Side-chain replacements in a minibinder against Tdi1

The target was the T6SS immunity protein Tdi1 C-terminal domain-containing protein from Pseudomonadota.

Target sequence: MRRTLLALFASLFSTATPAADALYQLIKPAPLARLGCWARHYPAYREVVGYSVLGHFFLRDPATHEYIVLHPFKKAAKSYGSFDTVAAFEHAVLKDPGFVEYVFRPEHVQAVRGRLGALKADQVYIPEPYPVLGGRAGPESYGKGNVWVFIDLVGQVQGLC

Starting binder sequence: MKVRIYYNKKLKIYYVAFKDDDNDNIGALLVKTDKTPEELIEELKKSGKYDFDDKDVKFEIVV

Backbone model:
């Protein structure tokens, strides 16, 4: 009987497996301040609802339910409109085949993951050096590290504070 | 810990990546200087801002 309860915890270990193969994760909303220097540039989007394995951030304005996707290396964000829930945003945008192909880049991620292995909790794949510093785009020029350290450093390097 | 140093000669900028024992990035610096990689390493060691122990830290220069 106790081993049947451990099977439920084995299902919790299976959630790490989808994270290992996943292109993004949704999180319990974090405050915008977690983005460091970026926060002053997107003040309406007070909730961070997730990020991709390549460091795109999904932000939400809780007053309008508008979602944006932040592209740190472009110093820009794109609005995808309003959705009643994060699940509706996920199905309409993050699962859209065009968005997946051009933003999440699954073939590129597969190559990077093949070289570096799976991500630990709160990690992303990081181009080293960053593109603005002349870094190459190929999977051979990637590392991995903590997502919150990553986004803060990119903001500083790009002069956002 | 490992410290990997990338130099962009055109921009005269170093990107310095701090790596843990799993080779994961745990921090980075942007340093604009005309100094050589060896001079930069010496400056980083004597700054006291980073917990370097020469016996435990490997520096790697990437061209």

All structures and outcomes described here were computed predictions, unverified by measurement.

(1) The starting binder, as the first working design, received alanine in place of Tyr15 and glutamate in place of Asp24. Tyr15, on strand 2, had rested against target Glu128, Pro129, Tyr130 and Leu133, while loop residue Asp24 had contacted target Lys120, Gln123 and Lys144. The predicted interface became weaker, and neither replacement was kept. No reliable pose emerged, but losing the broad tyrosine ring may have cost packing.

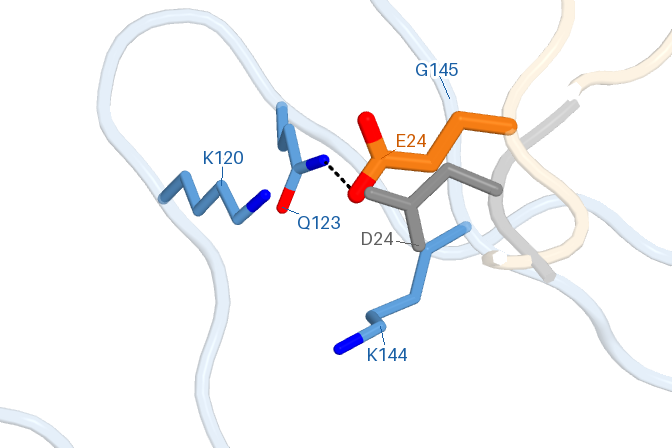
Glutamate (orange) in place of Asp24 (gray), with target Lys120, Gln123 and Lys144 in blue. Each close-up shows one of several predicted models, with close polar atoms joined by dashes; the description keeps to bonds found in a majority of the models.

(2) Tyrosine in place of Leu11 and leucine in place of Lys19 altered a loop contact with target Leu133 and a strand 2 salt bridge to target Glu128. The modelled grip was looser than before, and the variant was dropped. Its placement was uncertain, though leucine could not have preserved the charge pair.

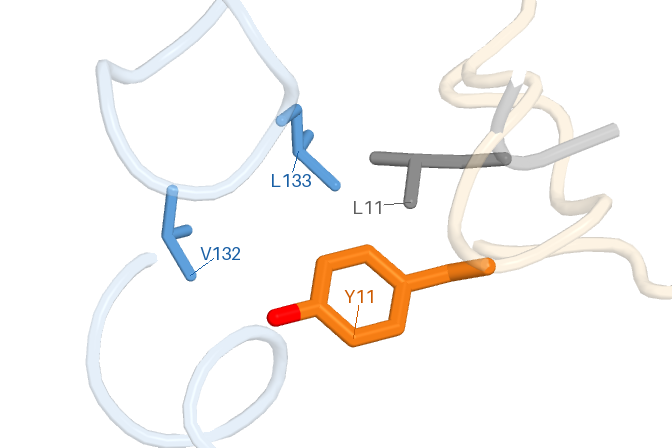
Tyrosine in place of Leu11, with target Val132 and Leu133.

(3) Tyrosine went in place of Asp22 and aspartate in place of Asn25. In this binder loop, Asp22 had paired with target Lys120, and Asn25 had hydrogen-bonded to target Glu128 and the Lys144 backbone. The variant was predicted to perform worse than the working design and was discarded. Its contacts were unresolved, but the new aspartate may have repelled Glu128.

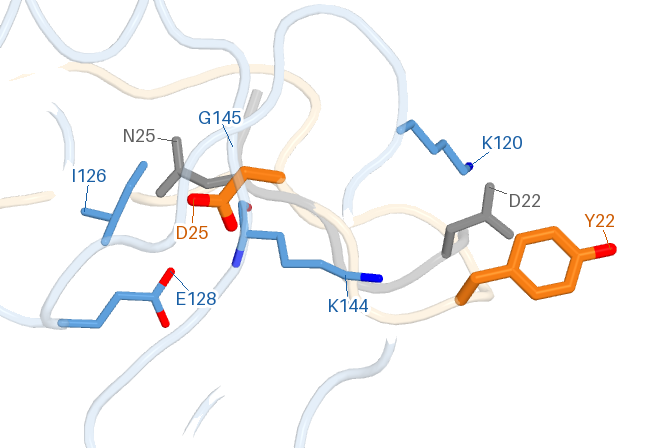
Aspartate in place of Asn25 and tyrosine in place of Asp22, with target Lys120, Glu128 and Lys144.

(4) Methionine was put in place of both Leu11 and Tyr15, which had shared contact with target Leu133. Computationally, this binder bound comparably to the working design, which was retained. Flexible, nonpolar methionine might have supplied similar packing, although no dependable pose supported this idea.

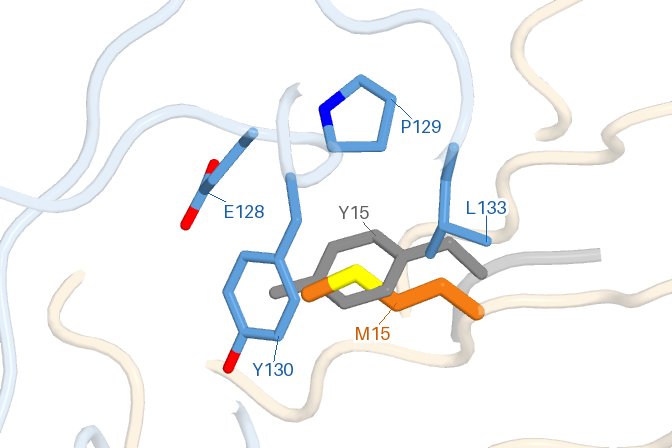
Methionine in place of Tyr15, with target Glu128, Pro129, Tyr130 and Leu133.

(5) Leucine in place of Asp22 and asparagine in place of Asp24 changed both salt-bridge partners of target Lys120. The binder was expected to bind worse, so the aspartates stayed. The geometry was unsettled, but a less acidic loop plausibly had less attraction to the target's lysines.

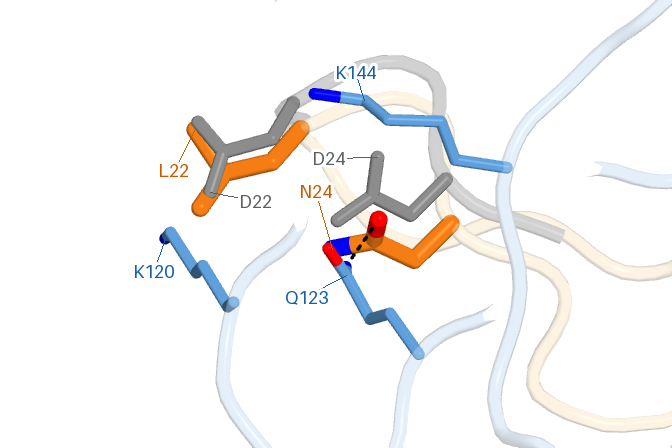
Asparagine in place of Asp24 and leucine in place of Asp22, with target Lys120, Gln123 and Lys144.

(6) This variant carried glycine in place of Tyr6 and phenylalanine in place of Leu11. Tyr6, on strand 1, had lain against target Glu128 and Pro129, and Leu11 against target Leu133. Modelled engagement was poorer than with the working design, and the pair was rejected. No clear pose resulted, though glycine may have both removed packing and loosened the strand.

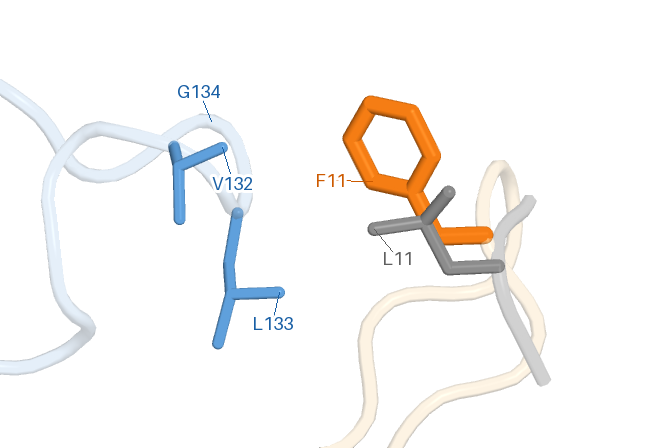
Phenylalanine in place of Leu11, with target Val132, Leu133 and Gly134.

(7) Alanine went in place of Asp22, a partner of target Lys120, and phenylalanine in place of Leu30, which had touched target Leu133 and Val157 from strand 3. The computed interface weakened, and neither was adopted. Without a trustworthy pose, the cause remained unknown.

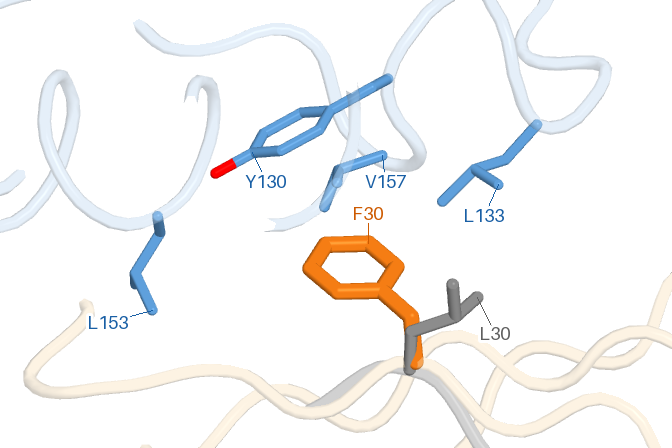
Phenylalanine in place of Leu30, with target Leu133, Leu153 and Val157.

(8) Glutamate in place of Asp22 and arginine in place of Asn25 altered loop contacts with target Lys120, Glu128 and Lys144. The predicted grip was about as tight as before, and the working design stood. The new contacts were uncertain, but an acid near Lys120 and a base near Glu128 could have kept the charges complementary.

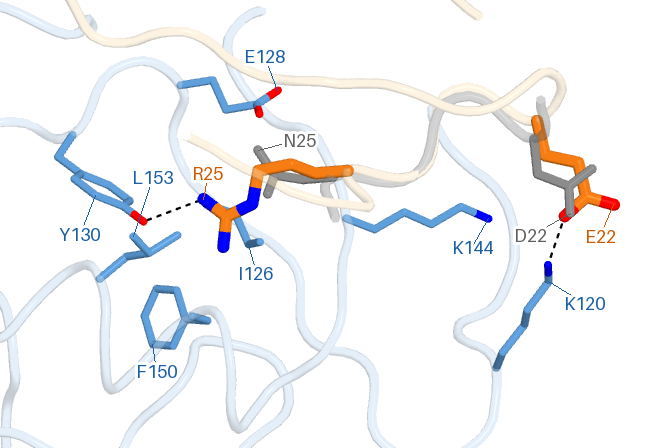
Arginine in place of Asn25 and glutamate in place of Asp22, with target Lys120, Glu128 and Lys144.

(9) Glutamine in place of Asp24 accompanied tyrosine in place of Asn25. The original pair had made polar contacts with target Lys120, Gln123, Glu128 and Lys144. In the prediction, the variant performed worse than the working design and was set aside. It could not be placed reliably, though losing the charge facing Lys120 may have contributed.

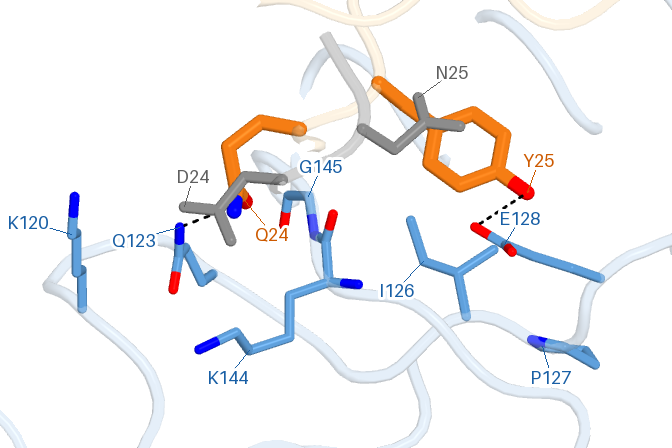
Tyrosine in place of Asn25 and glutamine in place of Asp24, with target Lys120, Gln123, Glu128 and Lys144.

(10) Strand 2 received asparagine in place of Ala17, which had grazed target Glu128, and arginine in place of Lys19, which had formed a salt bridge with it. Computed binding compared unfavorably with the working design, and both were dropped. Arginine conserved the charge, and no credible pose explained the decline.

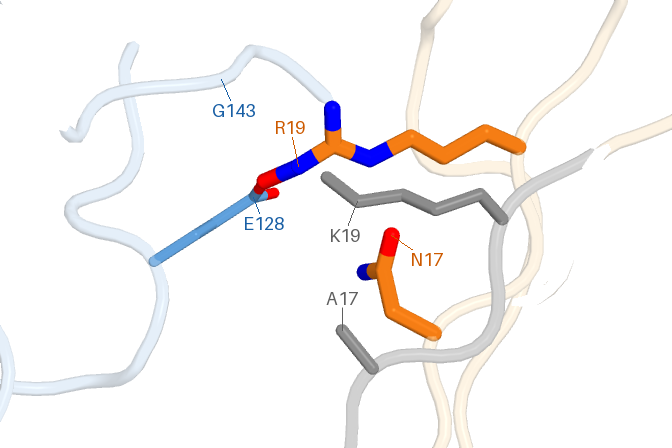
Arginine in place of Lys19 and asparagine in place of Ala17, with target Glu128 and Gly143.

(11) Tyrosine was put in place of both Leu11 and Lys19, the respective neighbors of target Leu133 and Glu128. The binder was predicted to bind worse and was not kept. Its pose was undetermined, but loss of the salt bridge was again a possible cause.

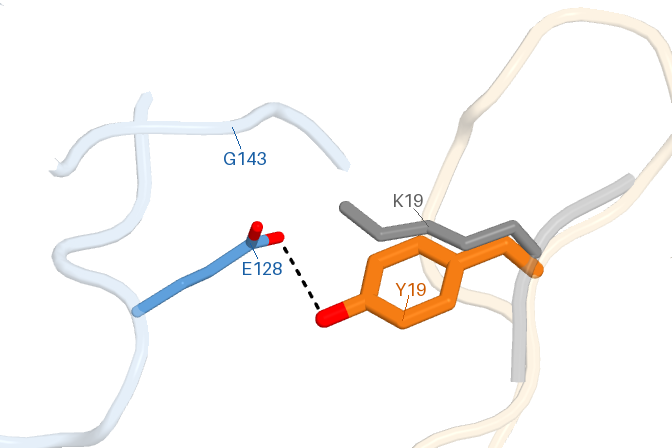
Tyrosine in place of Lys19, with target Glu128 and Gly143.

(12) Tyrosine went in place of Leu30, which had touched target Leu133 and Val157, and lysine in place of Glu60, a strand 4 residue without steady target contact. The target was engaged far better in the model, and this variant became the working design. Tyr30 lay against the target's helical Leu153 and Val157. Binder Tyr15 left target Leu133 and gained a hydrogen bond to Glu128, while binder Asp24 formed a salt bridge with target Lys144 and Asn25 packed against that lysine. Better seating may have explained the gain, although neither replacement was tested alone and Lys60 sat near a like charge, target Arg136.

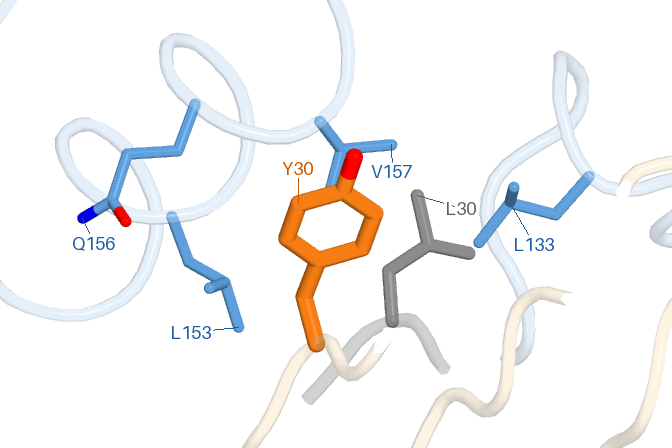
Tyrosine in place of Leu30, with target Leu133, Leu153 and Val157.

(13) Tryptophan in place of Tyr6 and valine in place of Tyr30 changed one ring lying on target Glu128 and Pro129 and another on target Leu153 and Val157. The predicted interface became far stronger, and both were carried forward. Each new residue kept its predecessor's partners. Binder Asn8 gained packing on target Leu133, and Asp22 lost its bridge to target Lys120. The broader indole may have covered the proline better, or valine, which favors strands, may have fitted the nonpolar patch more neatly.

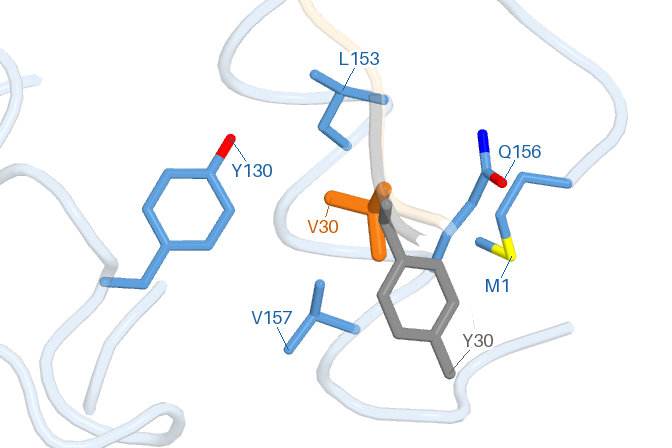
Valine in place of Tyr30, with target Tyr130, Leu153 and Val157.

(14) Phenylalanine went in place of Asn8 and leucine in place of Ile13. Both old residues had touched target Leu133, and Asn8 had hydrogen-bonded to its backbone. The modelled grip was far looser, and the variant was rejected. Phe8 reached target Pro129 and Leu133, but Leu13 only brushed Leu133, the binder shifted, and its Tyr15 lost hold of target Glu128. The asparagine's hydrogen bond or the isoleucine's shape may have helped position the binder.

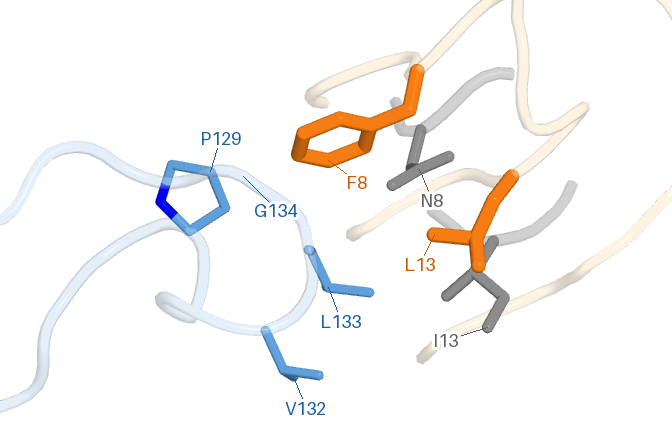
Phenylalanine in place of Asn8 and leucine in place of Ile13, with target Pro129 and Leu133.

(15) Arginine in place of Lys19, the partner of target Glu128, was combined with isoleucine in place of Tyr50, a loop residue without lasting target contact. The variant was predicted to perform far worse than the working design and was discarded. Arg19 kept the salt bridge, and Ile50 made no steady contact. Binder Asn25 lost packing on target Lys144, while Tyr15 and Asp22 regained target Leu133 and Lys120, respectively. These changes did not readily explain so large a decline.

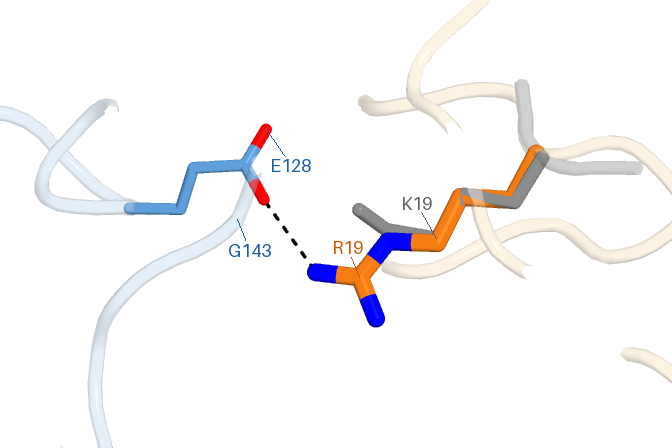
Arginine in place of Lys19, with target Glu128 and Gly143.

(16) Lysine in place of Tyr15 and tyrosine in place of Asn25 changed hydrogen-bond partners of target Glu128. Computed binding compared very unfavorably with the working design, which was retained. Tyr25 kept its hydrogen bonds and spread over target Ile126, Glu128 and Gly143 through Gly145, but Lys15 touched only target Tyr130 and Leu133. The binder shifted, and its Asn8 and Ile13 left Leu133. The added loop contacts apparently could not offset these losses.

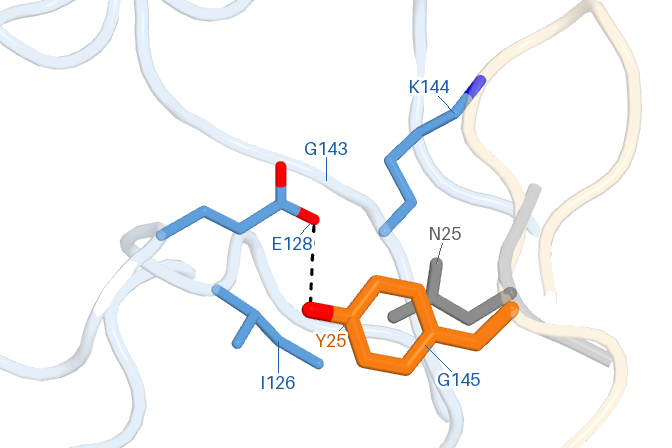
Tyrosine in place of Asn25, with target Ile126, Glu128 and Lys144.

(17) Tyrosine went in place of Trp6 and glutamate in place of Tyr15, where both rings had covered target Glu128 and Pro129. The binder was expected to bind far worse, and neither was kept. Tyr6 retained that packing and hydrogen-bonded to Glu128. Glu15 bonded to the backbone of target Tyr130 but lost Glu128, and the binder loop lost packing on target Lys144. Repulsion between the glutamates, or the smaller ring at position 6, may have been responsible.

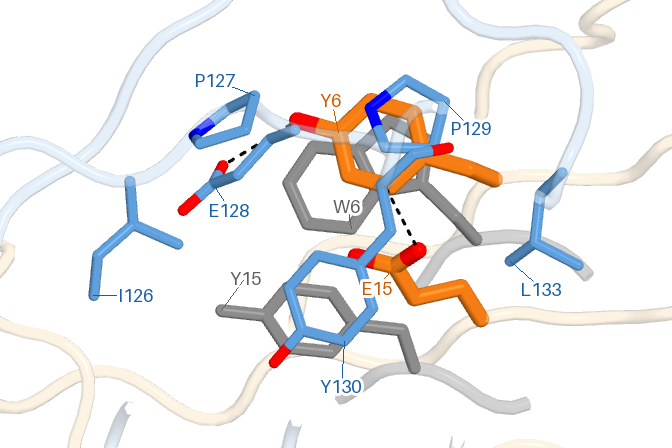
Glutamate in place of Tyr15 and tyrosine in place of Trp6, with target Glu128, Pro129 and Tyr130.

(18) Leucine went in place of Ile13, which had rested on target Leu133, and glycine in place of Leu29, which had skimmed target Leu153. Predicted engagement was far poorer than with the working design, and the pair was dropped. Both positions kept their contacts, though binder Asn8 lost packing on Leu133. Glycine may have destabilized strand 3, but Leu13, shared with variant 14, was also suspect.

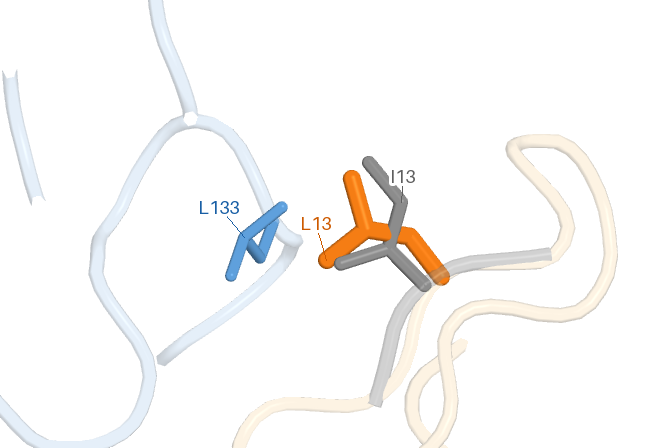
Leucine in place of Ile13, with target Leu133.

The best design was variant 13, predicted to bind far better than the start. It carried tryptophan in place of Tyr6, valine in place of Leu30 and lysine in place of Glu60.

Final binder sequence: MKVRIWYNKKLKIYYVAFKDDDNDNIGALVVKTDKTPEELIEELKKSGKYDFDDKDVKFKIVV

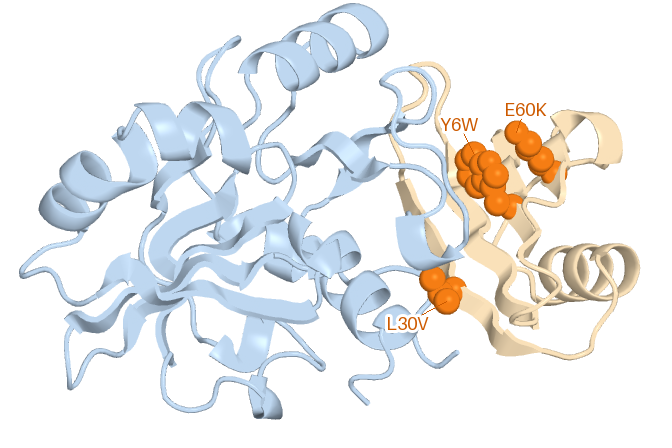
The final complex, with the target pale blue, the binder pale orange and the side chains differing from the start as orange spheres.

The predictions favored aromatic cover for target Glu128 and Pro129, supplied by binder Trp6 and Tyr15, with binder Tyr15, Lys19 and Asn25 offering polar partners to the glutamate. Target Leu133 was best met by binder Ile13 and a backbone hydrogen bond from Asn8. In the binder loop, acidic Asp24 suited target Lys120, Gln123 and Lys144, and Asn25 paired backbone to backbone with Lys144, whereas the Asp22 salt bridge appeared dispensable. Compact nonpolar side chains completed the preferred interface, with binder Val30 on target Leu153 and Val157, and binder Val62 on target Pro129 and Gly134.

The predictions disfavored variants with glycine in a binder strand, alanine or a charge at position 15, leucine at 13, phenylalanine at 8, or any tested replacement of Lys19 or Asp24, even a conservative one. Because every replacement came paired with another, these preferences for single positions remained inferences.